User: How can an antibody hold a largely helical surface where acidic side chains lie among basic and nonpolar ones? Charged groups are costly to take out of water, while nonpolar ones benefit from cover. The target is the carrier domain of norsolorinic acid synthase from Dothistroma septosporum, and the binder is an antibody Fv.

Target sequence: KADPGKVDEALKIISEESGIALDELTDDSNFTDMGVDSLSSMVITSRLREDLELDLAPDFALFADCPTVASLRTFLAGAA

Starting Fv: VH: QVQLQESGPGLVKPSETLSLTCTVSGFSVSNWLWHWVRQAPGKGLEWLGVILNSELSVYNTPFTSRLTISVDTSKNQFSLKLSSVTAADTAVYYCARLHRGALAHWGQGTLVTVSS VL: EIVLTQSPDFQSVTPKEKVTITCRASQSIDGNLHWYQQKPDQSPKLLIKHVSELASGIPSRFSGSGSGTDFTLTINSLEAEDAATYYCQQYFMSRTTFGQGTKLEIK

Predicted structure:
């Protein structure tokens, strides 16, 4: 069961840490193509774990595990 | 509820290292996003830095050469060390936690005076 | 660095008045603007997050608005206990800055 609020908060976190406008993050958006770098990815992962209370594996890698907004939605639906 | 409490010496001599500890209660320090903020007497709030995980800290630019933030998971604490202090470093020091985009939890603050 | 400039620096206010404090960012920060209240000899207290969302336990007389670079904190029907210094704060890519503060005193 997906929690729409968690997806919205995740995108906000990505927007805040990457500088990408929230309305530019559409389902087909690829985070690396839009300029999210490895440092931002590390910070985003920490905030996803903390703010959304997600039990992410220690080696979770946003760009490898959830390269697009669509894949992030799917991941968060399974993590709920 | 998350509670934060600063501790450390209230007086530090010039050129020495200011060392403070924040004890975290009701929450694990390993959930990260821990900040230090200070306030010189009669002045505004000044952000010092954040520790984001075991390998990543970000410091405010004027402090990059003097500031270290670290975590002791066994004591559920995080700490600040500021080297080579001067009178300009006299301030109330606060620890704080970032949660859902804002600094939602603050310690009570501890005054550190830098004086001979 | 994103600079936040508050206005006014100081305001003498009368209870029951509507009070408005502004915060202007040097570049667009979207909705990443938060407000804190600090009473004398106390820690800052989160008042409003993300422009307009009241923090838990904050009275409804406080409200926030704005977007882009221009943001406003409003206190409808000021109470004596609202005498404090107010700070805006932004968070951008793991860094944060505060406005210089606005002090409200009761006449």
């Amino acid at each position: 069961k997906a929690d729409p609020g968690k997806v919205d908060e995740a995108l906000k976190i990505i927007s805040e840490e990457s500088g990408i406008a929230l309305d530019e993050l559409t389902d087909d958006s690829n985070f690396t193509d839009m300029g999210v770098d490895s440092l931002s990815s590390m910070v985003i992962t920490s905030r996803l774990r903390e703010d959304l209370e997600l039990d992410l594996a220690p080696d979770f890698a946003l760009f490898a595990d959830c390269p697009t907004v669509a894949s992030l939605r799917t991941f968060l639906a399974g993590a709920a | 509820q998350v509670q934060l409490q600063e501790s450390g010496p209230g007086l530090v001599k010039p050129s020495e290292t200011l060392s403070l500890t924040c004890t975290v209660s009701g929450f694990s320090v390993s959930n990260w996003l821990w900040h230090w903020v200070r306030q010189a007497p009669g002045k505004g709030l000044e952000w010092l830095g954040v520790i984001l995980n075991s390998e990543l800290s970000v410091y405010n630019t004027p402090f990059t050469s003097r500031l270290t933030i670290s975590v002791d998971t066994s004591k559920n604490q995080f700490s600040l060390k500021l080297s080579s202090v001067t009178a300009a470093d006299t301030a109330v020091y606060y620890c704080a936690r970032l949660h859902r985009g804002a600094l939602a939890h603050w310690g009570q603050g501890t005054l550190v005076t830098v004086s001979s | 660095e994103i600079v936040l400039t508050q206005s006014p620096d100081f305001q003498s206010v009368t209870p029951k008045e509507k009070v408005t404090i502004t915060c202007r960012a040097s570049q667009s920060i979207d909705g990443n603007l938060h407000w804190y209240q600090q009473k004398p000899d106390q820690s800052p207290k989160l008042l409003i997050k993300h422009v307009s969302e009241l923090a838990s336990g904050i009275p409804s007389r406080f409200s926030g608005s704005g977007s882009g670079t221009d943001f406003t904190l409003t206190i409808n029907s000021l109470e004596a206990e609202d005498a404090a210094t107010y700070y805006c704060q932004q968070y951008f890519m793991s860094r944060t800055t505060f406005g210089q503060g606005t002090k409200l005193e009761i006449k």

Reply: It depends on which side chain meets each part of that surface. All structures and binding effects here come from computation, not experiment. Numbering runs sequentially along each chain, and each mutant is compared with the current lead, initially the starting Fv.

User: What verdict would you give heavy-chain p.His99Asn for binding the target?

Reply: Neutral; predicted binding is flat. In CDR-H3, His99 only grazes target Glu50 and Asp51, and Asn just brushes Asp51. Neither seems to contribute much, and His stays.

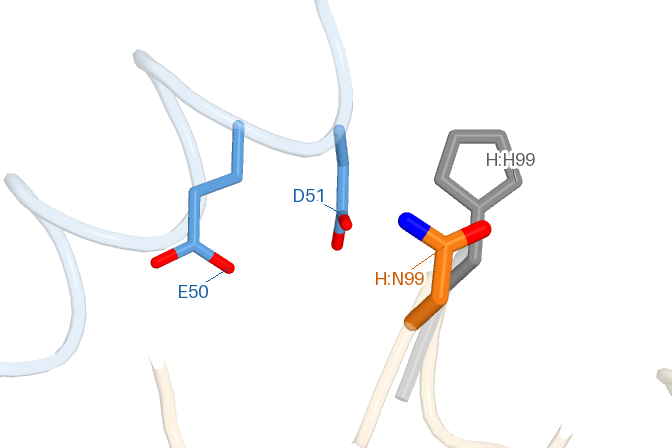
Heavy-chain p.His99Asn is shown near target Glu50 and Asp51, with the old side chain gray, the new one orange and target residues blue. These views use one predicted model apiece and draw its polar contacts as dashes; some don't hold up in repeat predictions, and the text doesn't count them.

User: Compare heavy-chain p.Arg100Thr with the current lead: which binds more tightly?

Reply: Neither; they are predicted to be about equivalent. Arg100 in CDR-H3 forms a salt bridge with target Glu9 and hydrogen-bonds to the backbone of target Asp51. Thr loses both but keeps the packing and its own backbone hydrogen bond to Asp51, while heavy-chain Leu98 gains contact with target Arg47. The arginine appears dispensable, though the lead keeps it.

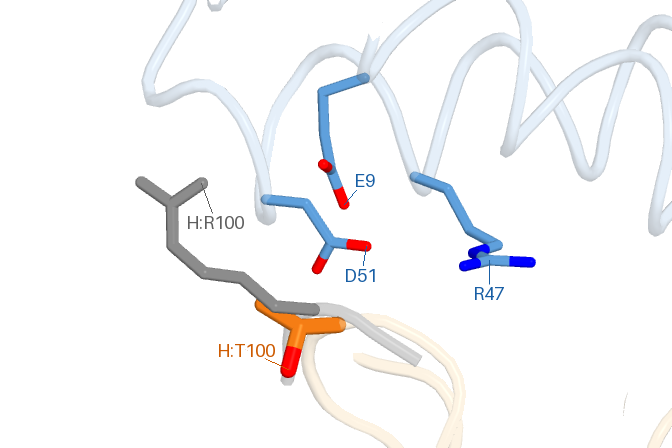
Heavy-chain p.Arg100Thr is shown with target Glu9, Arg47 and Asp51.

User: Does light-chain p.Asn32Lys favour or disfavour binding?

Reply: It disfavours predicted binding, so Asn stays. This CDR-L1 residue rests against target Glu16. Lysine might seem a natural partner for a carboxylate, but the mutant has no reliable modelled placement, so contacts cannot explain the loss.

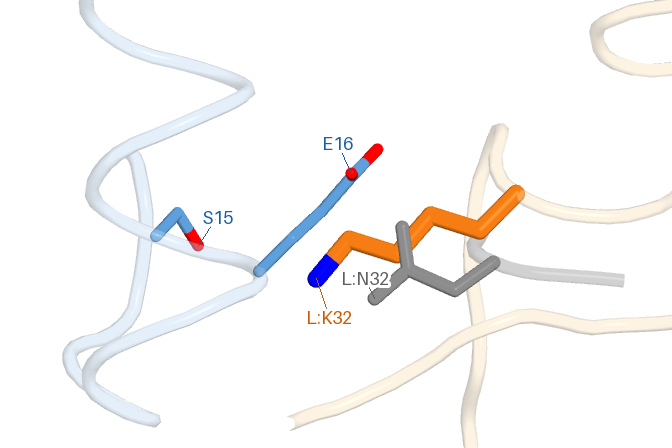
Light-chain p.Asn32Lys is shown with target Ser15 and Glu16.

User: How does light-chain p.Met93Lys alter recognition of the target?

Reply: Predicted recognition is essentially unchanged, and Met stays. Both residues at this CDR-L3 position make a backbone-to-backbone hydrogen bond with target Glu16 and lie against Glu17 and Ser18. Lys also reaches target Gly19, while heavy-chain Leu52 loses touch with target Val43. One long, flexible side chain can apparently replace another.

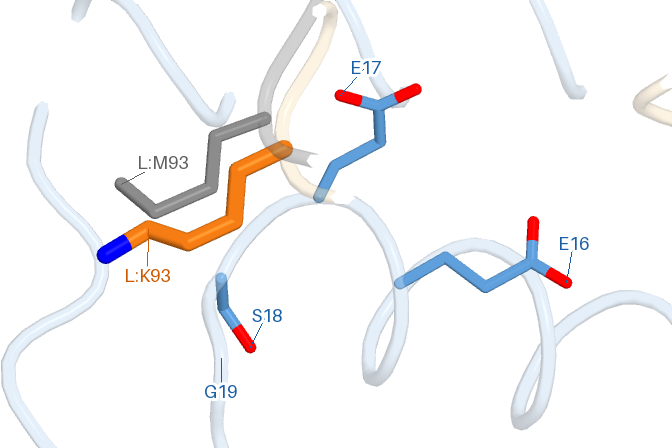
Light-chain p.Met93Lys is shown with target Glu16, Glu17, Ser18 and Gly19.

User: Is the interaction likely to be reinforced by light-chain p.Ser94Glu?

Reply: No, it is predicted to be undermined. Ser94 in CDR-L3 hydrogen-bonds to target Glu17 through both backbone and side chain. Glu keeps the backbone bond, adds one to target Ser40 and touches Leu39 and Val43. Elsewhere, heavy-chain Leu56 meets target Met42, and light-chain Asn32 bonds to target Glu16. However, the new carboxylate sits near target Glu17, and that repulsion probably outweighs the gains. Ser stays.

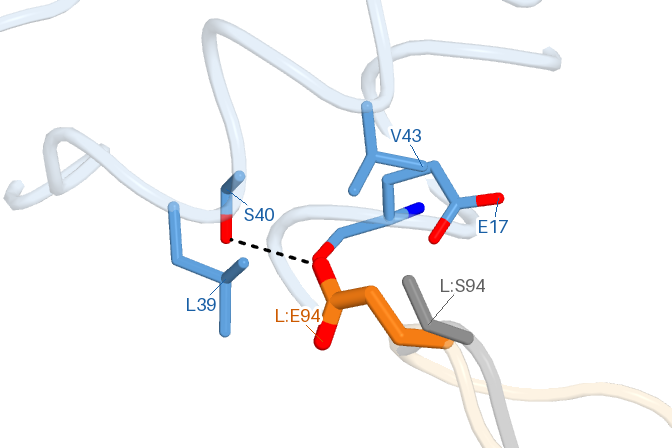
Light-chain p.Ser94Glu is shown with target Glu17, Leu39, Ser40 and Val43.

User: Would light-chain p.His50Arg tighten or loosen the grip?

Reply: Tighten it, by prediction. His50 in CDR-L2 scarcely reaches target Lys12 and Glu16, whereas Arg forms salt bridges with target Glu9 and Glu16. Its length and positive charge seem to suit these carboxylates enough to offset the nearby like charges of target Lys12 and Arg47. This mutant becomes the current lead.

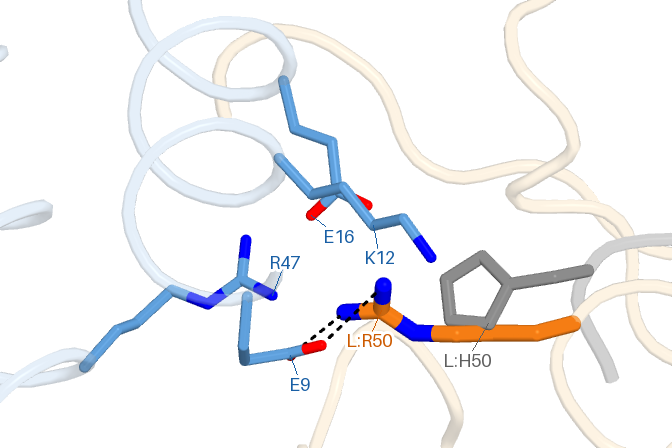
Light-chain p.His50Arg is shown with target Glu9, Lys12, Glu16 and Arg47.

User: What is your verdict on heavy-chain p.Leu98Gly?

Reply: Strongly unfavourable; predicted binding drops sharply. Leu98 in CDR-H3 lies against target Arg47, and the Gly mutant cannot be placed with confidence. Removing the side chain plausibly costs that packing and makes the loop floppier. Leu stays.

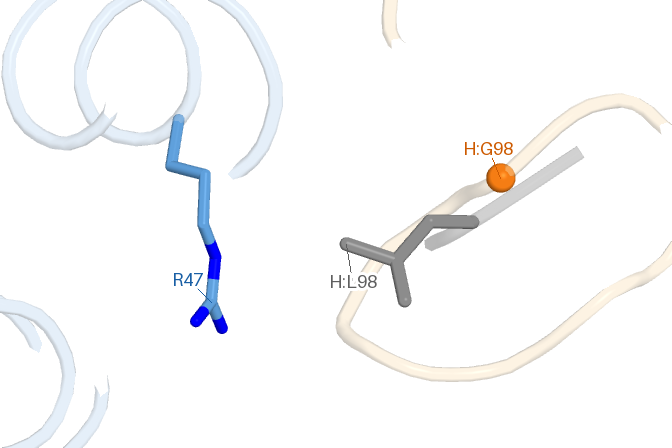
Heavy-chain p.Leu98Gly is shown with target Arg47.

User: Which binds more tightly, light-chain p.Asn32Asp + p.Phe92Pro or the current lead?

Reply: The current lead, by a wide predicted margin. Its Asn32 touches target Glu16, and its Phe92 in CDR-L3 touches target Gly19. The mutant yields no dependable complex. Asp might repel Glu16 and Pro might distort the loop, but their effects cannot be separated. Neither is kept.

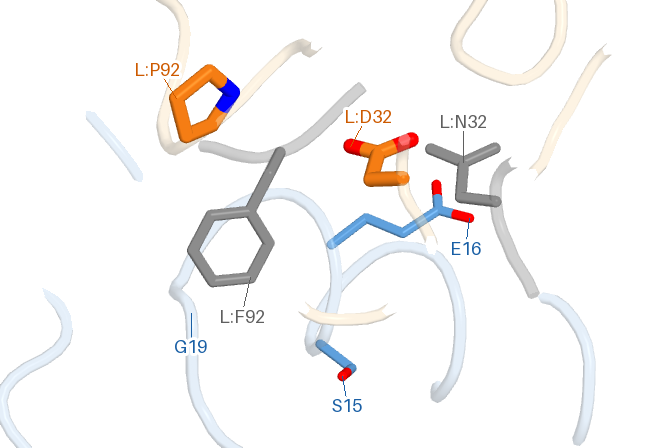
Light-chain p.Asn32Asp + p.Phe92Pro is shown with target Ser15, Glu16 and Gly19.

User: Comment on whether heavy-chain p.Leu52Ile favours or disfavours binding.

Reply: It is predicted to do neither. Leu52 in CDR-H2 sits against target Met42 and Val43. Ile retains only Val43, while heavy-chain Leu33 picks up target Glu50. A similarly sized nonpolar side chain seems adequate here, and the lead is unchanged.

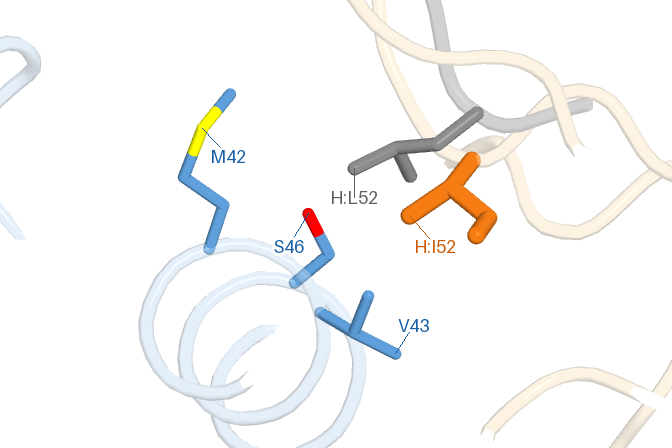
Heavy-chain p.Leu52Ile is shown with target Met42, Val43 and Ser46.

User: How does heavy-chain p.Phe27Tyr affect recognition?

Reply: Computed recognition stays about the same. Phe27 in CDR-H1 leans on target Glu50, and Tyr hydrogen-bonds to it instead. That bond may do little more than replace bonds to water. Phe stays.

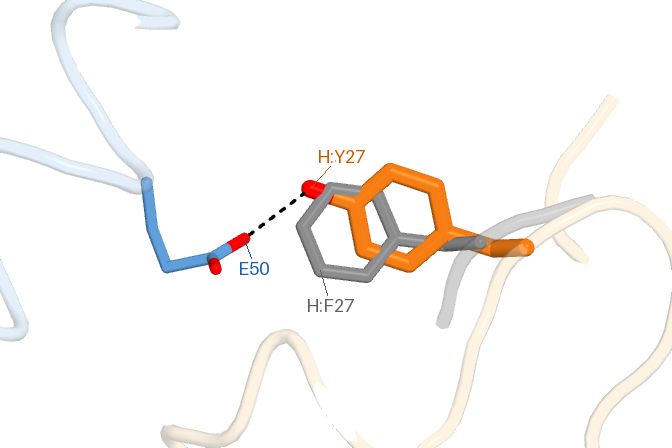
Heavy-chain p.Phe27Tyr is shown with target Glu50, with the old binder laid onto the new pose.

User: Is heavy-chain p.Leu52Ser likely to reinforce the interaction?

Reply: No, it is expected to undermine it severely. Leu covers target Met42 and Val43, whereas the Ser mutant's position is uncertain. Since Ile is tolerated, Ser is probably too small and polar for this nonpolar patch. Leu stays.

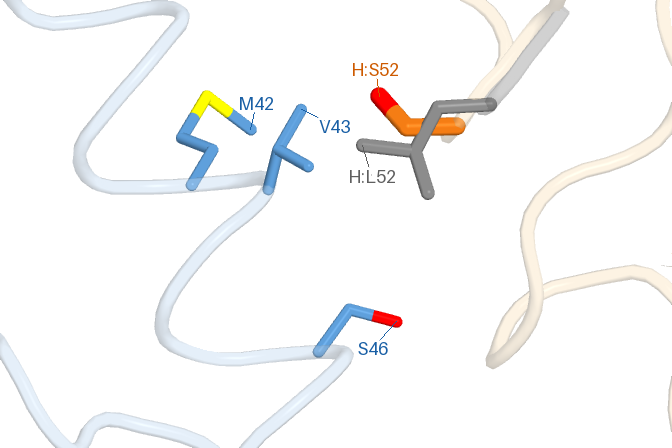
Heavy-chain p.Leu52Ser is shown with target Met42, Val43 and Ser46.

User: Would heavy-chain p.Arg100Lys + light-chain p.Phe92Leu tighten or loosen the grip?

Reply: The pair is predicted to tighten it, and both mutations enter the current lead. Arg100 hydrogen-bonds to the backbone of target Asp51; Lys bonds to that residue through its own backbone and keeps the packing. Leu92 contacts target Glu16 where Phe contacted Gly19.

Heavy-chain Leu52 also gains target Ser46. Meanwhile, target Glu50 loses its contact with heavy-chain Phe27 and its salt bridge with heavy-chain Arg97, and light-chain Asn32 parts from target Glu16. These mixed changes do not clearly explain the gain, and neither mutation can be credited alone.

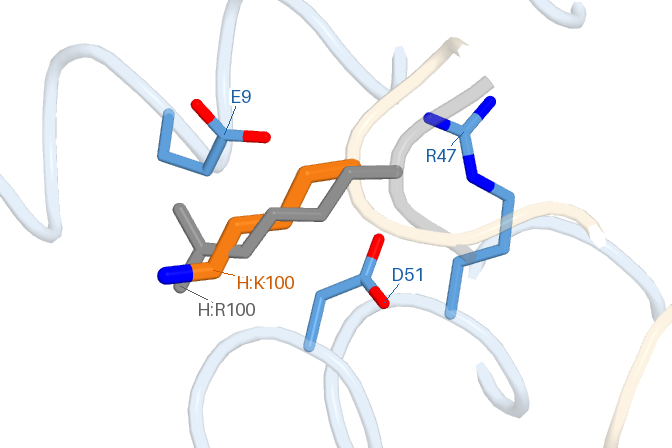
Heavy-chain p.Arg100Lys is shown with target Glu9, Arg47 and Asp51.

User: What verdict would you give light-chain p.Ser94Met?

Reply: Favourable; predicted binding goes up. Met gives up serine's hydrogen bonds to target Glu17 and settles against target Val43, while light-chain Met93 gains contact with Glu17. Glu at position 94 also reaches Val43, so the advantage of Met is probably that it covers nonpolar surface without bringing a negative charge. It joins the current lead.

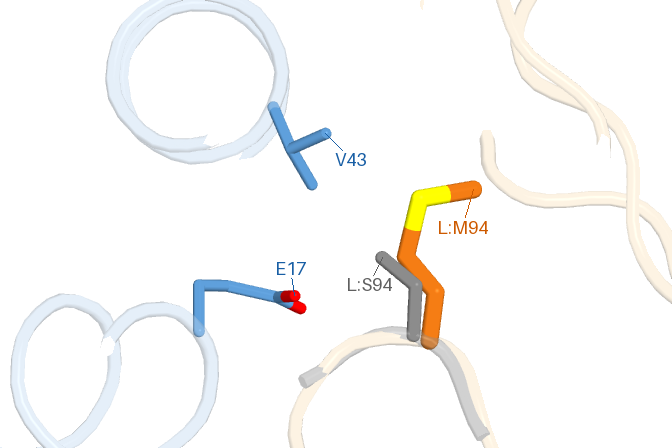
Light-chain p.Ser94Met is shown with target Glu17 and Val43.

User: Compare heavy-chain p.Leu33Tyr with the current lead: which binds more tightly?

Reply: The current lead is predicted to bind far more tightly. Leu33 in CDR-H1 nestles against target Val43 and Arg47. Tyr keeps both contacts and hydrogen-bonds to the Val43 backbone. Heavy-chain Leu56 gains target Leu39, and light-chain Glu53 forms a salt bridge with target Lys12.

However, heavy-chain Leu52 loses target Met42 and Ser46, and heavy-chain Lys100 loses target Glu9. The bulkier ring may shift the binder out of a better fit. Leu stays.

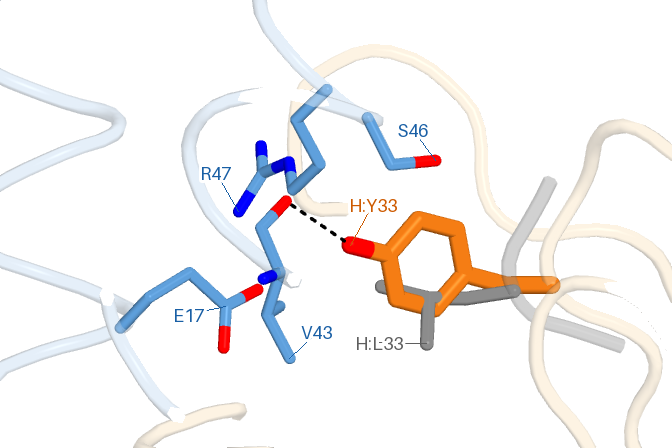
Heavy-chain p.Leu33Tyr is shown with target Glu17, Val43, Ser46 and Arg47.

User: Does light-chain p.Met93Val favour or disfavour binding?

Reply: It strongly disfavours predicted binding. Met93 makes its backbone bond to target Glu16 and lies along Glu17, Ser18 and Gly19, but no trustworthy arrangement emerges for Val. Since Lys is tolerated in an earlier lead, the trouble may be valine's shortness or its branching next to the backbone. Met stays.

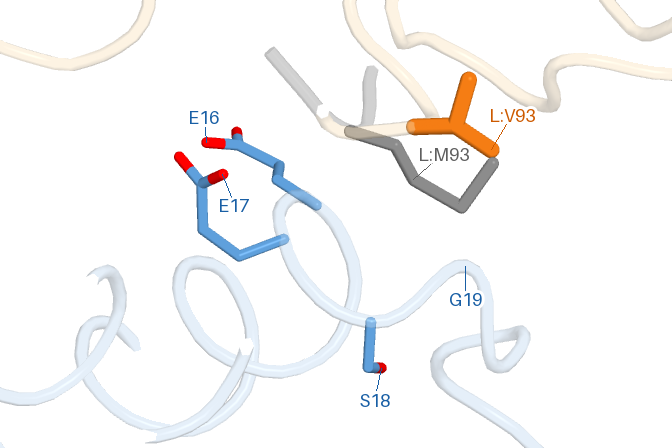
Light-chain p.Met93Val is shown with target Glu16, Glu17, Ser18 and Gly19.

User: Which design ranks best overall?

Reply: The one carrying heavy-chain p.Arg100Lys with light-chain p.His50Arg + p.Phe92Leu + p.Ser94Met. It is predicted to bind far better than the start, and its interface is modelled with confidence.

Final Fv: VH: QVQLQESGPGLVKPSETLSLTCTVSGFSVSNWLWHWVRQAPGKGLEWLGVILNSELSVYNTPFTSRLTISVDTSKNQFSLKLSSVTAADTAVYYCARLHKGALAHWGQGTLVTVSS VL: EIVLTQSPDFQSVTPKEKVTITCRASQSIDGNLHWYQQKPDQSPKLLIKRVSELASGIPSRFSGSGSGTDFTLTINSLEAEDAATYYCQQYLMMRTTFGQGTKLEIK

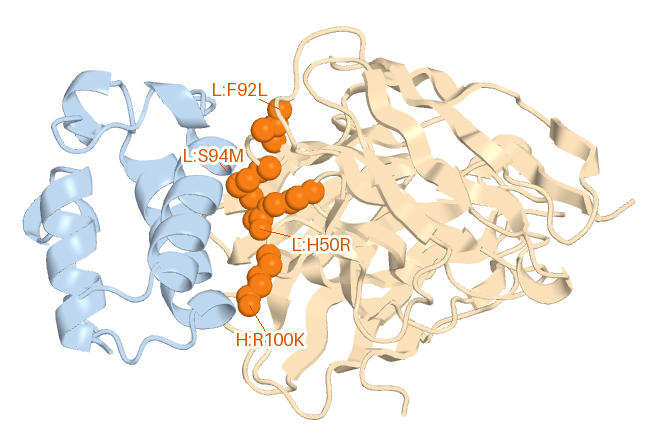
The whole final complex is shown with the target pale blue, the binder pale orange and the side chains that differ from the start as orange spheres.

User: What does this target want from a binder?

Reply: The predictions favour a long cation, Arg, at light-chain 50 to pair with target Glu9 and Glu16. Around target Met42, Val43 and Arg47, they favour nonpolar cover from heavy-chain Leu33, Leu52 (or Ile) and Leu98, together with light-chain Met94.

Along target Glu16 to Gly19, they favour a long, unbranched residue at light-chain 93 with its backbone hydrogen bond intact. Light-chain Tyr91 also bonds to target Glu17, though no mutant probes it. Heavy-chain Lys100 and light-chain Leu92 are supported only as a pair.

In the heavy chain, the predictions argue against trimming 52 to Ser or 98 to Gly, or enlarging 33 to Tyr. In the light chain, they disfavour Glu at 94, Val at 93, Lys at 32, and Asp32 combined with Pro92. An extra hydrogen bond alone does not ensure better predicted binding, so they favour preserving the packing and placing charge where it can reach an opposite charge.